# Nanobody variants against a Selenomonas antitoxin

The target is the antitoxin component of a putative toxin-antitoxin system from Selenomonas.

Target sequence: MIVSEKDAQILQIIVKHCDEIIEISRLFGKSKKEFIENYAYHSSCSMLIQTIGEVVKKISSDFLEKVPGIPWKDIKKMRNLFAHDYDHSLDFEIVWDTIEQNIPILREVCAHILKENNYEIIRVKSLKFPK

Starting nanobody, numbered sequentially along the chain: QVQLQESGGGLVQPGGSLRLSCAASGFTDNINVLSWVRQAPGEGREWVSSIIVEFNIKWYADSVKGRFTIARDNVKNTLYLLMDSLKSDDTAVYYCAKRSFTFLKRTEIYWGQGTQVTVSS

Computed backbone of the complex, before any changes:
């Protein structure tokens, strides 16, 4: 698959934000209970999910048509769902399932495409709780 | 309709090998993540290995890395788990599983019936 430099840069950002979500989950022990109850945990992950939705809007339509298995329309809508749905419509159990089950898959697909096109991934710093 | 059916389990001695099969059909998703998950007696389910079918991307639990190989035959619509260097700790019911690939929507997980693997001296 041929990937433009612009699309590759957007994929690098997506992988970075996926890795940030994964690292936040590691920091909080990958706990569904903690995710639902700890606003630092679910708010930081929710912001990164929204950011992924925004950057996907910048990917060329040519690229999106070459990877139809990723639900790009749903990913693009993620920002709007948070912006319009603060009134309990967005179930944090569904957000938890997305970050634990499907964010790693999105990450792997994007990283695979980058590797096949000889692009590096952006490293994510390990997080620690302040002492 | 998603249908998953495992086969190939059995009794083997430590150090032995076994190949599990999962007949997998009825998928409507464009990206399919298939997994092997095992459950030892009295224990919770433990993830073993996954494959993203469309990209042939594979990954493994640390406990099986280097010993187990996940593979897919797209012509036969069959998922395999090749198990080498089996240990008594590998004794479990092995399940084939498929999950929906969705974002901010309900995720569904489909399970096979399981196949028993017993590693005993």
């Amino acid at each position: 698959m041929i990937v433009s430099e612009k699309d590759a840069q957007i994929l690098q950002i997506i992988v970075k934000h996926c890795d940030e979500i994964i690292e936040i989950s590691r920091l909080f022990g990958k706990s569904k209970k903690e995710f639902i109850e700890n606003y630092a945990y679910h708010s930081s992950c929710s912001m990164l999910i929204q950011t992924i939705g925004e950057v996907v809007k910048k990917i060329s339509s040519d690229f999106l048509e070459k990877v139809p298995g990723i639900p790009w329309k749903d990913i693009k809508k993620m920002r709007n769902l948070f912006a319009h749905d603060y009134d309990h419509s967005l179930d944090f159990e569904i957000v938890w399932d997305t970050i634990e089950q499907n964010i790693p898959i999105l990450r792997e697909v994007c990283a695979h495409i980058l590797k096949e096109n000889n692009y590096e991934i952006i490293r994510v710093k390990s997080l620690k709780f302040p002492k | 309709q998603v249908q998953l059916q495992e086969s190939g389990g059995g009794l083997v001695q430590p150090g032995g090998s076994l190949r599990l099969s999962c007949a997998a059909s009825g998928f409507t998703d464009n990206i399919n993540v298939l997994s092997w998950v095992r459950q030892a007696p009295g224990e919770g389910r433990e993830w073993v290995s996954s494959i993203i079918v469309e990209f042939n991307i594979k990954w493994y639990a640390d406990s099986v890395k280097g010993r187990f190989t996940i593979a897919r035959d797209n012509v036969k619509n069959t998922l395999y788990l090749l198990m080498d260097s089996l240990k008594s700790d590998d004794t479990a019911v092995y399940y084939c599983a498929k999950r929906s690939f969705t974002f901010l929507k309900r995720t569904e997980i489909y399970w096979g019936q399981g196949t028993q693997v017993t590693v005993s001296s």

All structures and binding effects here are computed, and none has been tested by experiment.

## CDR3 and CDR2 against the target's helices

The binder's Thr102 makes a backbone hydrogen bond to target Asn102, while its Phe103 sits among target Pro71, Ile75, Met78, Thr98, Asn102 and Leu106. Should T102V/F103E be avoided?

Yes, predicted binding drops sharply, and the starting design remains the incumbent, the best so far. No reliable pose emerges. Burying glutamate in a largely nonpolar pocket is a plausible cause, though the trial does not separate the swaps.

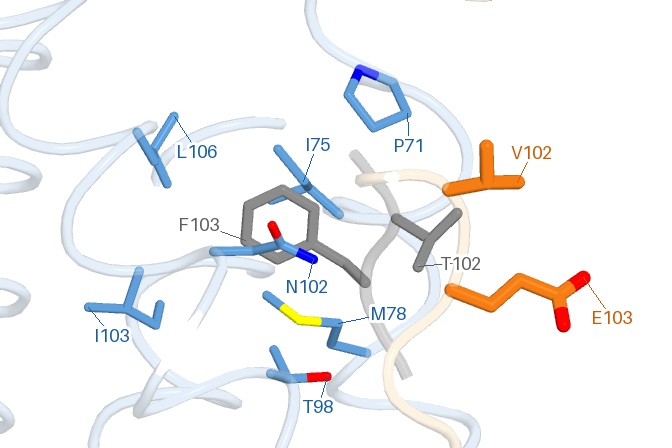
T102V/F103E laid onto the incumbent's pose near target Ile75, Met78 and Asn102, with old side chains gray, new ones orange and target residues blue. These views use one predicted model apiece and draw its polar contacts as dashes; the discussion ignores those that don't recur across predictions.

In CDR2, Phe55 touches target Val67, Val109 and His112. In CDR3, Phe101 touches target Ile70, Pro71, Asn102, Ile105 and Leu106. Does F55A/F101K leave binding unchanged?

No, modelled binding falls steeply. The nanobody cannot be placed with confidence, perhaps because one hydrophobic patch loses its cover while another receives a charge.

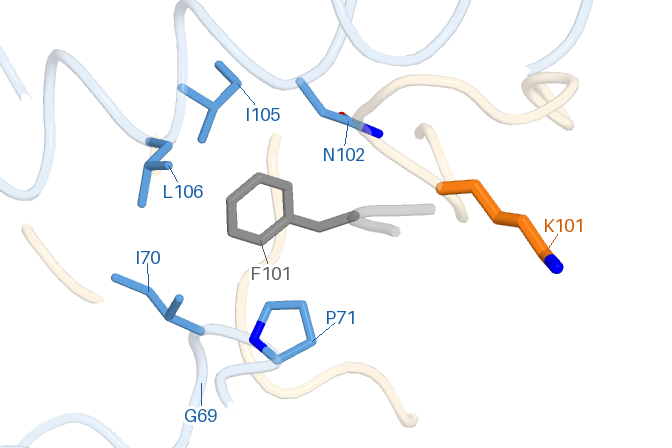
F101K laid onto the incumbent's pose beside target Ile70, Pro71 and Ile105.

The binder's Lys105 forms a salt bridge with target Asp74, and its Thr102 bonds through the backbone to target Asn102. Is T102S/K105V likely to harm binding?

No, it is predicted to be neutral, so the incumbent stays. Serine keeps the backbone bond, and valine only grazes target Ile94 and Asp97. New hydrogen bonds from binder Thr107 to target Asp97 may offset the lost salt bridge.

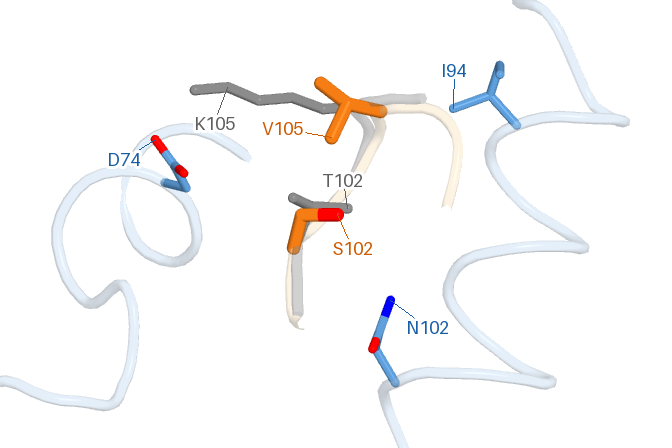
T102S/K105V with target Asp74, Ile94 and Asn102.

Binder Phe101 covers the patch around target Ile70, Pro71 and Ile105. Is F101E worth synthesizing if the goal is tighter binding?

No, it is expected to bind far worse. No dependable pose is found, probably because a carboxylate gives up water at this mostly nonpolar site and gets little in return.

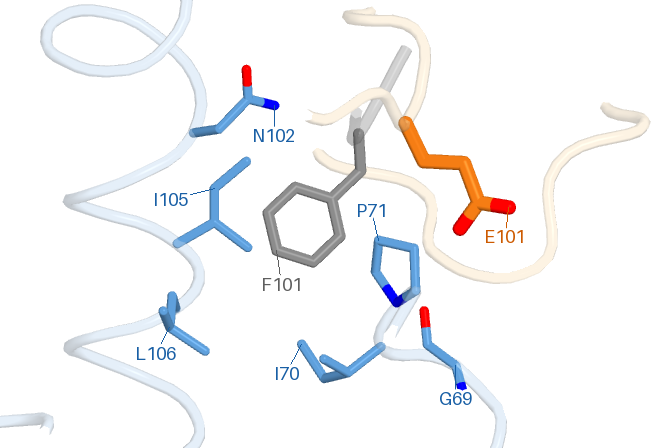
F101E with target Ile70, Pro71, Ile105 and Leu106.

The binder's Arg99 contacts and hydrogen-bonds to target Gln101, while its Phe55 lies against target Val67, Val109 and His112. How would F55A/R99Y change engagement with the target?

It leaves predicted engagement about the same, and neither swap is kept. Alanine just brushes target Val67, and tyrosine finds no lasting partner. Other binder residues may compensate: Glu54 reaches target Pro68 and Gly69, and Ile57 reaches target Val109.

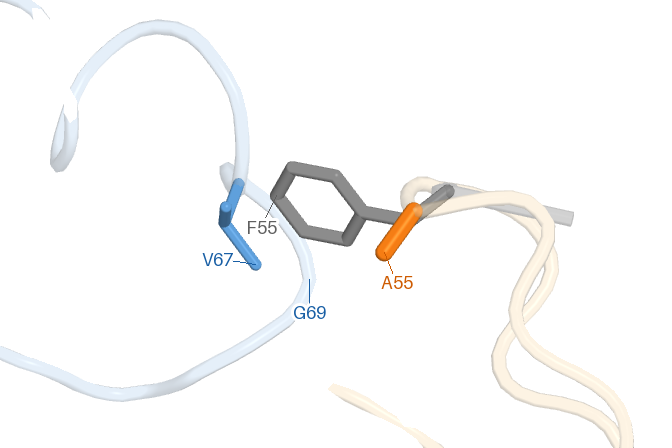
F55A near target Val67 and Gly69, with the old binder laid onto the new pose.

Ile52 in CDR2 rests on target Ile105. Should I52W be avoided?

Yes, computed binding drops. Tryptophan adds target Ile70 and Val109 to its contacts, but CDR1 residues Asn30, Ile31 and Val33 lose their hold on target Gly69, Ile70 and Ile105, respectively. The large ring seems to crowd out the neighbouring loop.

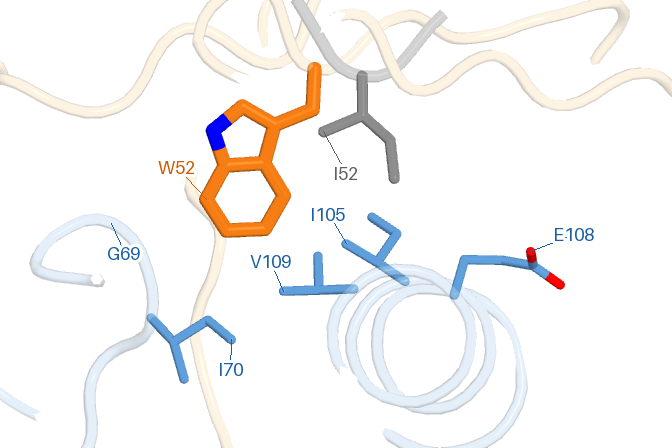
I52W with target Ile70, Ile105 and Val109.

## The middle of CDR3 and its surroundings

Binder Leu104 nestles against target Met78, Leu81, Phe82, Val95 and Thr98, with a backbone hydrogen bond to the last. Binder Asn30 touches target Gly69. Does N30S/L104A leave binding unchanged?

Yes, predicted binding is about unchanged, and the incumbent stays. Serine skims target Pro68 and Gly69, while alanine retains only target Leu81. The contacts do not explain why so much lost packing is tolerated.

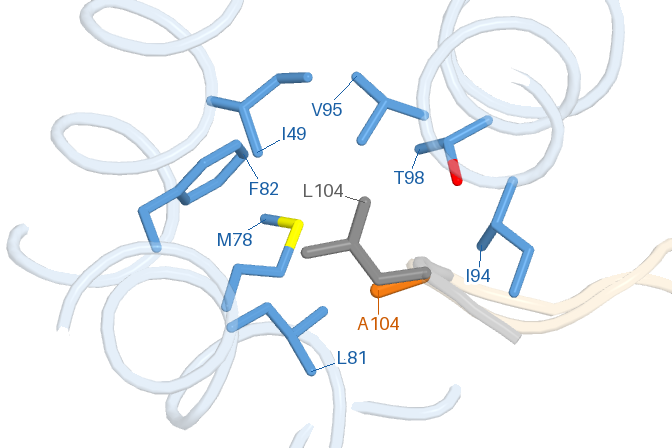
L104A with target Met78, Leu81, Phe82 and Thr98.

The binder's Phe101 covers target Ile70 and Ile105, its Phe103 reaches target Ile75 and Met78, and both meet target Pro71. Is F101L/F103S likely to harm binding?

Yes, severe harm is predicted. The variant has no trustworthy pose. Small, polar serine may leave the pocket unfilled, but this trial alone cannot assign blame.

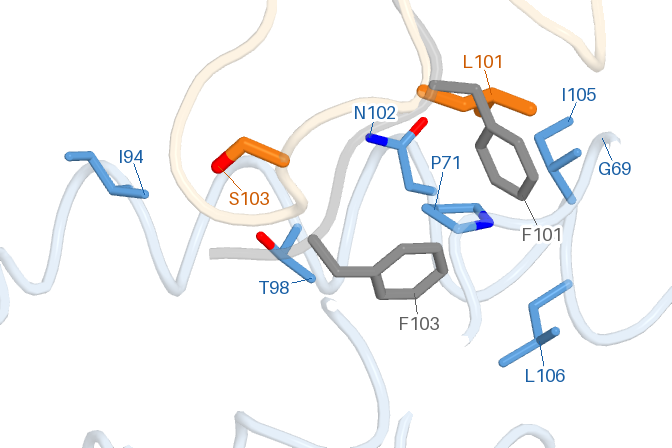
F101L/F103S laid onto the incumbent's pose near target Pro71, Thr98, Ile105 and Leu106.

Binder Phe101 spans target Ile70, Pro71, Asn102, Ile105 and Leu106. Is F101L alone worth synthesizing for tighter binding?

Yes, predicted binding improves greatly, and this variant becomes the incumbent. Leucine keeps target Pro71, Asn102 and Ile105. No added contact accounts for the gain, although a smaller aliphatic group may fit more comfortably than the ring. The result also points to F103S as the likely problem in the previous trial.

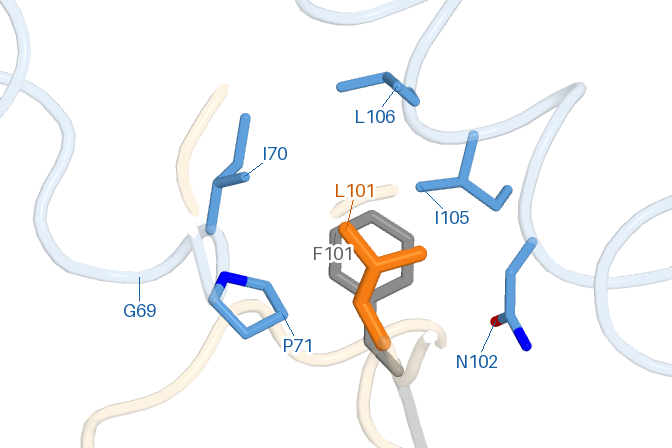
F101L with target Pro71, Asn102 and Ile105.

In this incumbent, binder Arg99 hydrogen-bonds to the backbone of target Gln101 and to target Asn102. Binder Thr102 also engages that asparagine, through both backbone and side chain. How would R99I/T102Y change engagement?

It greatly weakens modelled engagement. Isoleucine scarcely reaches target Gln101, tyrosine keeps only the backbone bond, and binder Ile52 leaves target Ile105. Thinning the polar network from both positions may be the cost, though the arginine was replaced without penalty in an earlier pairing.

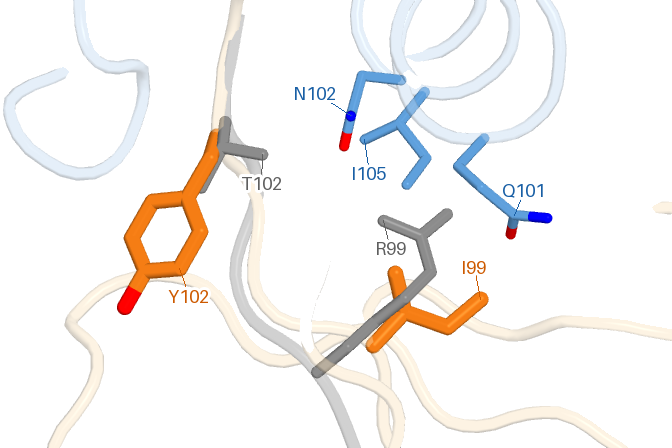
R99I/T102Y with target Gln101, Asn102 and Ile105.

Binder Phe55 now lies on target Val109, His112 and Ile113, while binder Phe103 occupies the pocket around target Ile75, Met78 and Leu106. Should F55Y/F103M be avoided?

No, it boosts predicted binding, and both swaps join F101L in the incumbent. Tyrosine retains target Val109 and His112. Methionine contacts target Ile75, Met78, Asn102, Ile103 and Leu106, and binder Leu104 gains target Leu90. A flexible nonpolar chain may follow the pocket's shape better, but either swap could be responsible.

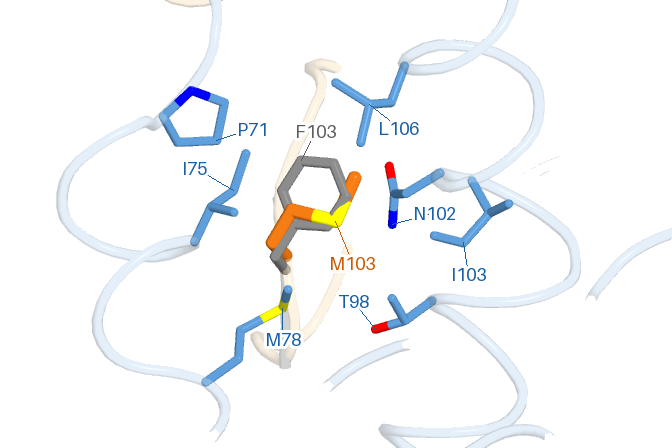
F103M with target Ile75, Met78, Ile103 and Leu106.

Binder Leu101 now touches target Ile70, Pro71, Asn102 and Ile105. Does L101S leave binding unchanged?

No, computed binding goes down sharply. Serine makes only glancing contact with target Pro71. Elsewhere, binder Ile31 loses a backbone bond to target Gly69, and binder Ile52 leaves target Ile105 and Val109. Leucine's nonpolar bulk appears to help seat the other loops too.

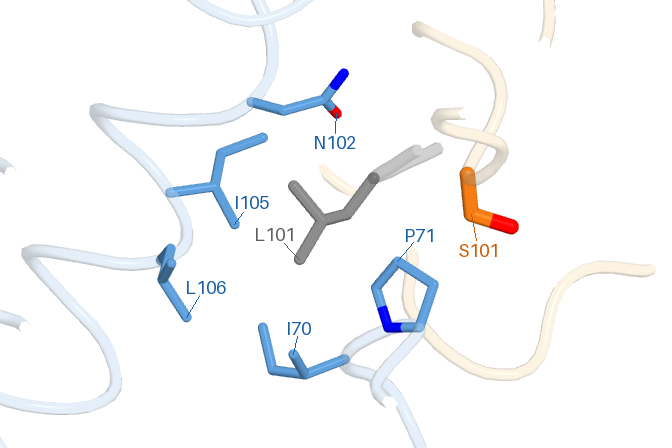
L101S with target Ile70, Pro71 and Ile105.

## CDR1 at the target's Gly69 loop, and the neighbouring CDRs

Binder Ile31 shares a backbone-to-backbone hydrogen bond with target Gly69 and presses against it and target Ile70 and Val109. Binder Leu104 spans the patch that includes target Met78, Phe82 and Thr98. Is I31L/L104V likely to harm binding?

Yes, it is predicted to be harmful. The new leucine keeps its bond to the glycine but loses target Ile70 and Val109. Valine touches target Asp74, Met78 and Leu81, without the backbone bond to target Thr98. Both swaps preserve hydrophobicity, so shape probably matters at one or both sites.

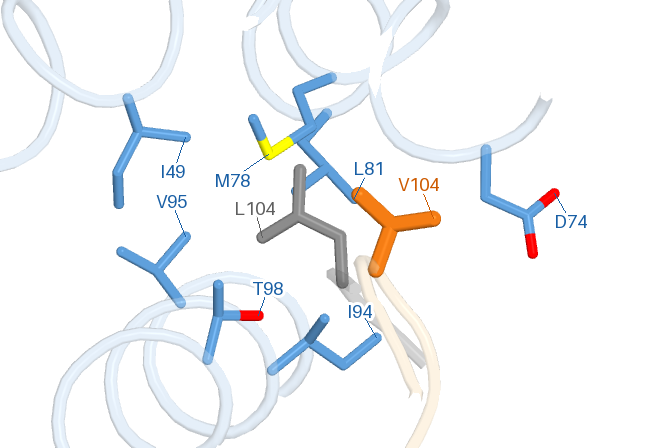
L104V with target Asp74, Met78 and Leu81.

With binder Ile31 fitted against target Gly69, Ile70 and Val109, is I31W worth synthesizing for tighter binding?

No, it is expected to bind much worse. Tryptophan still touches target Gly69 and Val109, but the backbone bond disappears, and binder Ile52 and Tyr55 both lose target Val109. The indole may be too bulky to let CDR1 and CDR2 settle together.

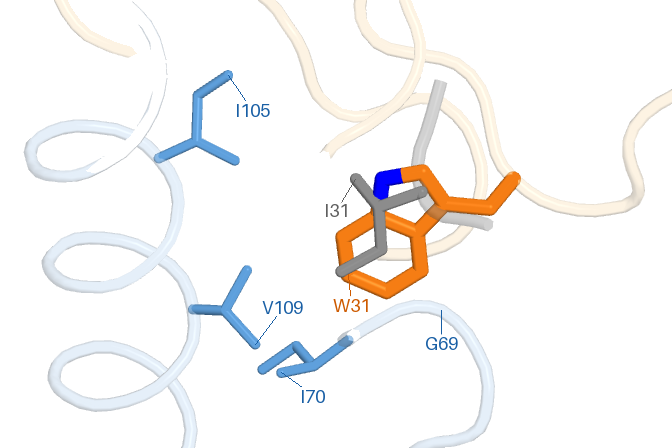
I31W with target Gly69, Ile70 and Val109.

The binder's Trp59, in CDR2, leans on target Ile105, while its Ile31 holds the target's Gly69 loop. How would I31Q/W59V change engagement?

It weakens predicted engagement. Glutamine has no stable target contact, and valine meets target Glu108 instead. Binder Asn32 and Tyr55 form new hydrogen bonds to the backbones of target Gly69 and Pro68, respectively, but these apparently fail to repay the lost nonpolar packing.

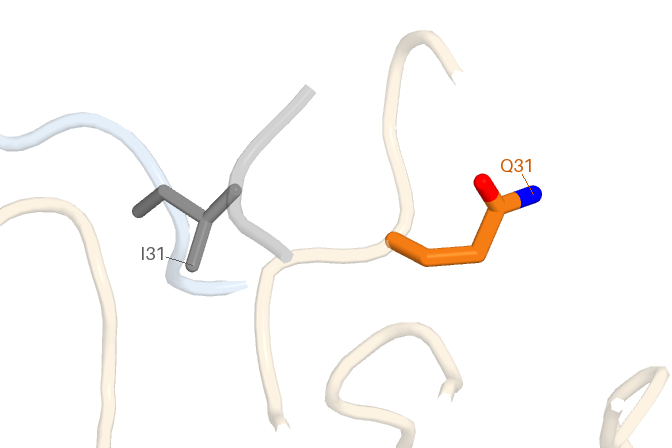
I31Q with the old binder laid onto the new pose and no target residue near enough to draw.

Val33 in CDR1 touches target Ile105, and binder Thr102 bonds to target Asn102 through backbone and side chain. Should V33I/T102K be avoided?

No, it raises predicted binding, and both swaps enter the incumbent. Isoleucine stays on target Ile105, and lysine keeps the backbone bond. Binder Met103 trades target Asn102, Ile103 and Leu106 for target Pro71 and Thr98. The larger isoleucine may fit more snugly, but the contacts do not show which swap helps.

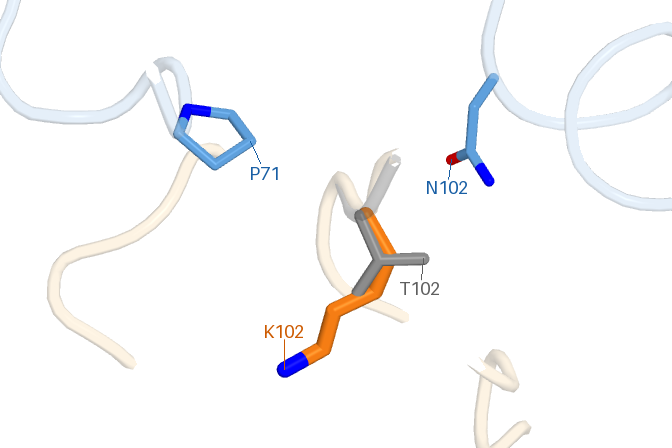
T102K with target Pro71 and Asn102.

Binder Leu101 contacts target Ile70, Pro71, Asn102 and Ile105, while binder Leu104 contacts target Met78, Leu81, Phe82, Val95 and Thr98. Does L101H/L104I leave binding unchanged?

No, modelled binding falls far below the incumbent's. Histidine keeps leucine's partners and adds a hydrogen bond to target Asn102. Isoleucine leaves target Phe82 and Val95 and meets target Asp74 and Lys77, while binder Ile31 loses its bond to target Gly69. A polar ring may suit its site poorly, though the swaps are not separated.

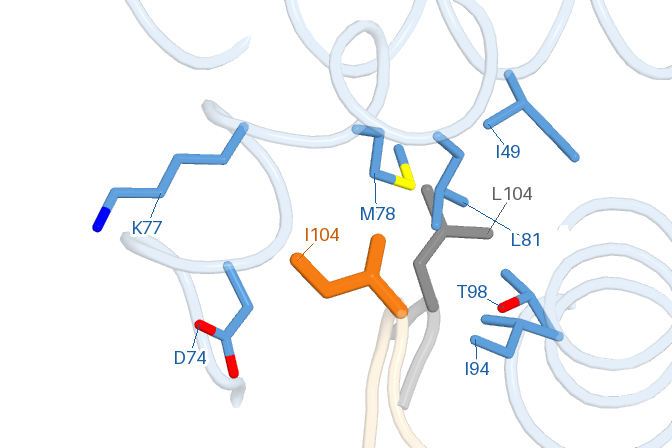
L104I with target Asp74, Lys77, Met78 and Leu81.

## The whole interface

The best design carries V33I/F55Y/F101L/T102K/F103M and is predicted to bind far better than the start, with a confidently modelled interface.

Its sequence: QVQLQESGGGLVQPGGSLRLSCAASGFTDNINILSWVRQAPGEGREWVSSIIVEYNIKWYADSVKGRFTIARDNVKNTLYLLMDSLKSDDTAVYYCAKRSLKMLKRTEIYWGQGTQVTVSS

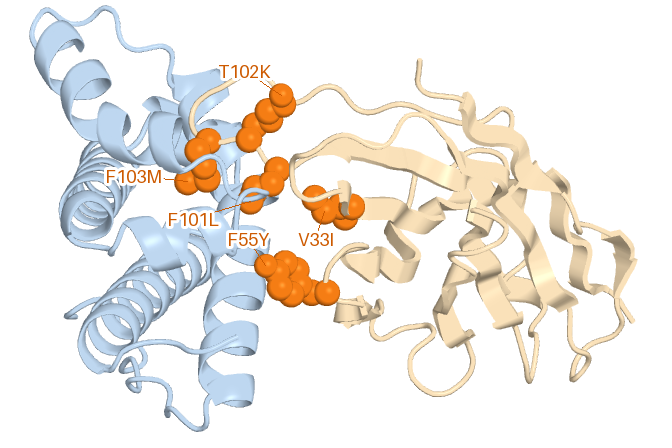
The final complex, with the target pale blue, the binder pale orange and side chains that differ from the start as orange spheres.

The predictions favor medium-sized nonpolar side chains at the core of CDR3. The clearest preference is leucine at binder position 101, against target Pro71 and Ile105. Position 103 suits methionine or phenylalanine, beside target Ile75 and Met78. Leucine at 104 covers the patch around target Leu81, although alanine is tolerated in one pairing.

Around this core, the models favor binder Ile31 with its backbone bond to target Gly69, and binder Ile33, Ile52 and Trp59 gathered on target Ile105. Binder Tyr55 and Ile57 cover target His112. Polar support comes from the binder's Arg99 and position 102 backbone near target Gln101 and Asn102. Binder Lys105 and Arg106 form salt bridges with target Asp74 and Asp91, respectively, though the lysine appears replaceable.

The predictions argue against charged or small polar residues at binder position 101, and probably 103, and against tryptophan at 31 or 52. Added bulk or an extra hydrogen bond offers little expected benefit when neighbouring loops lose their fit.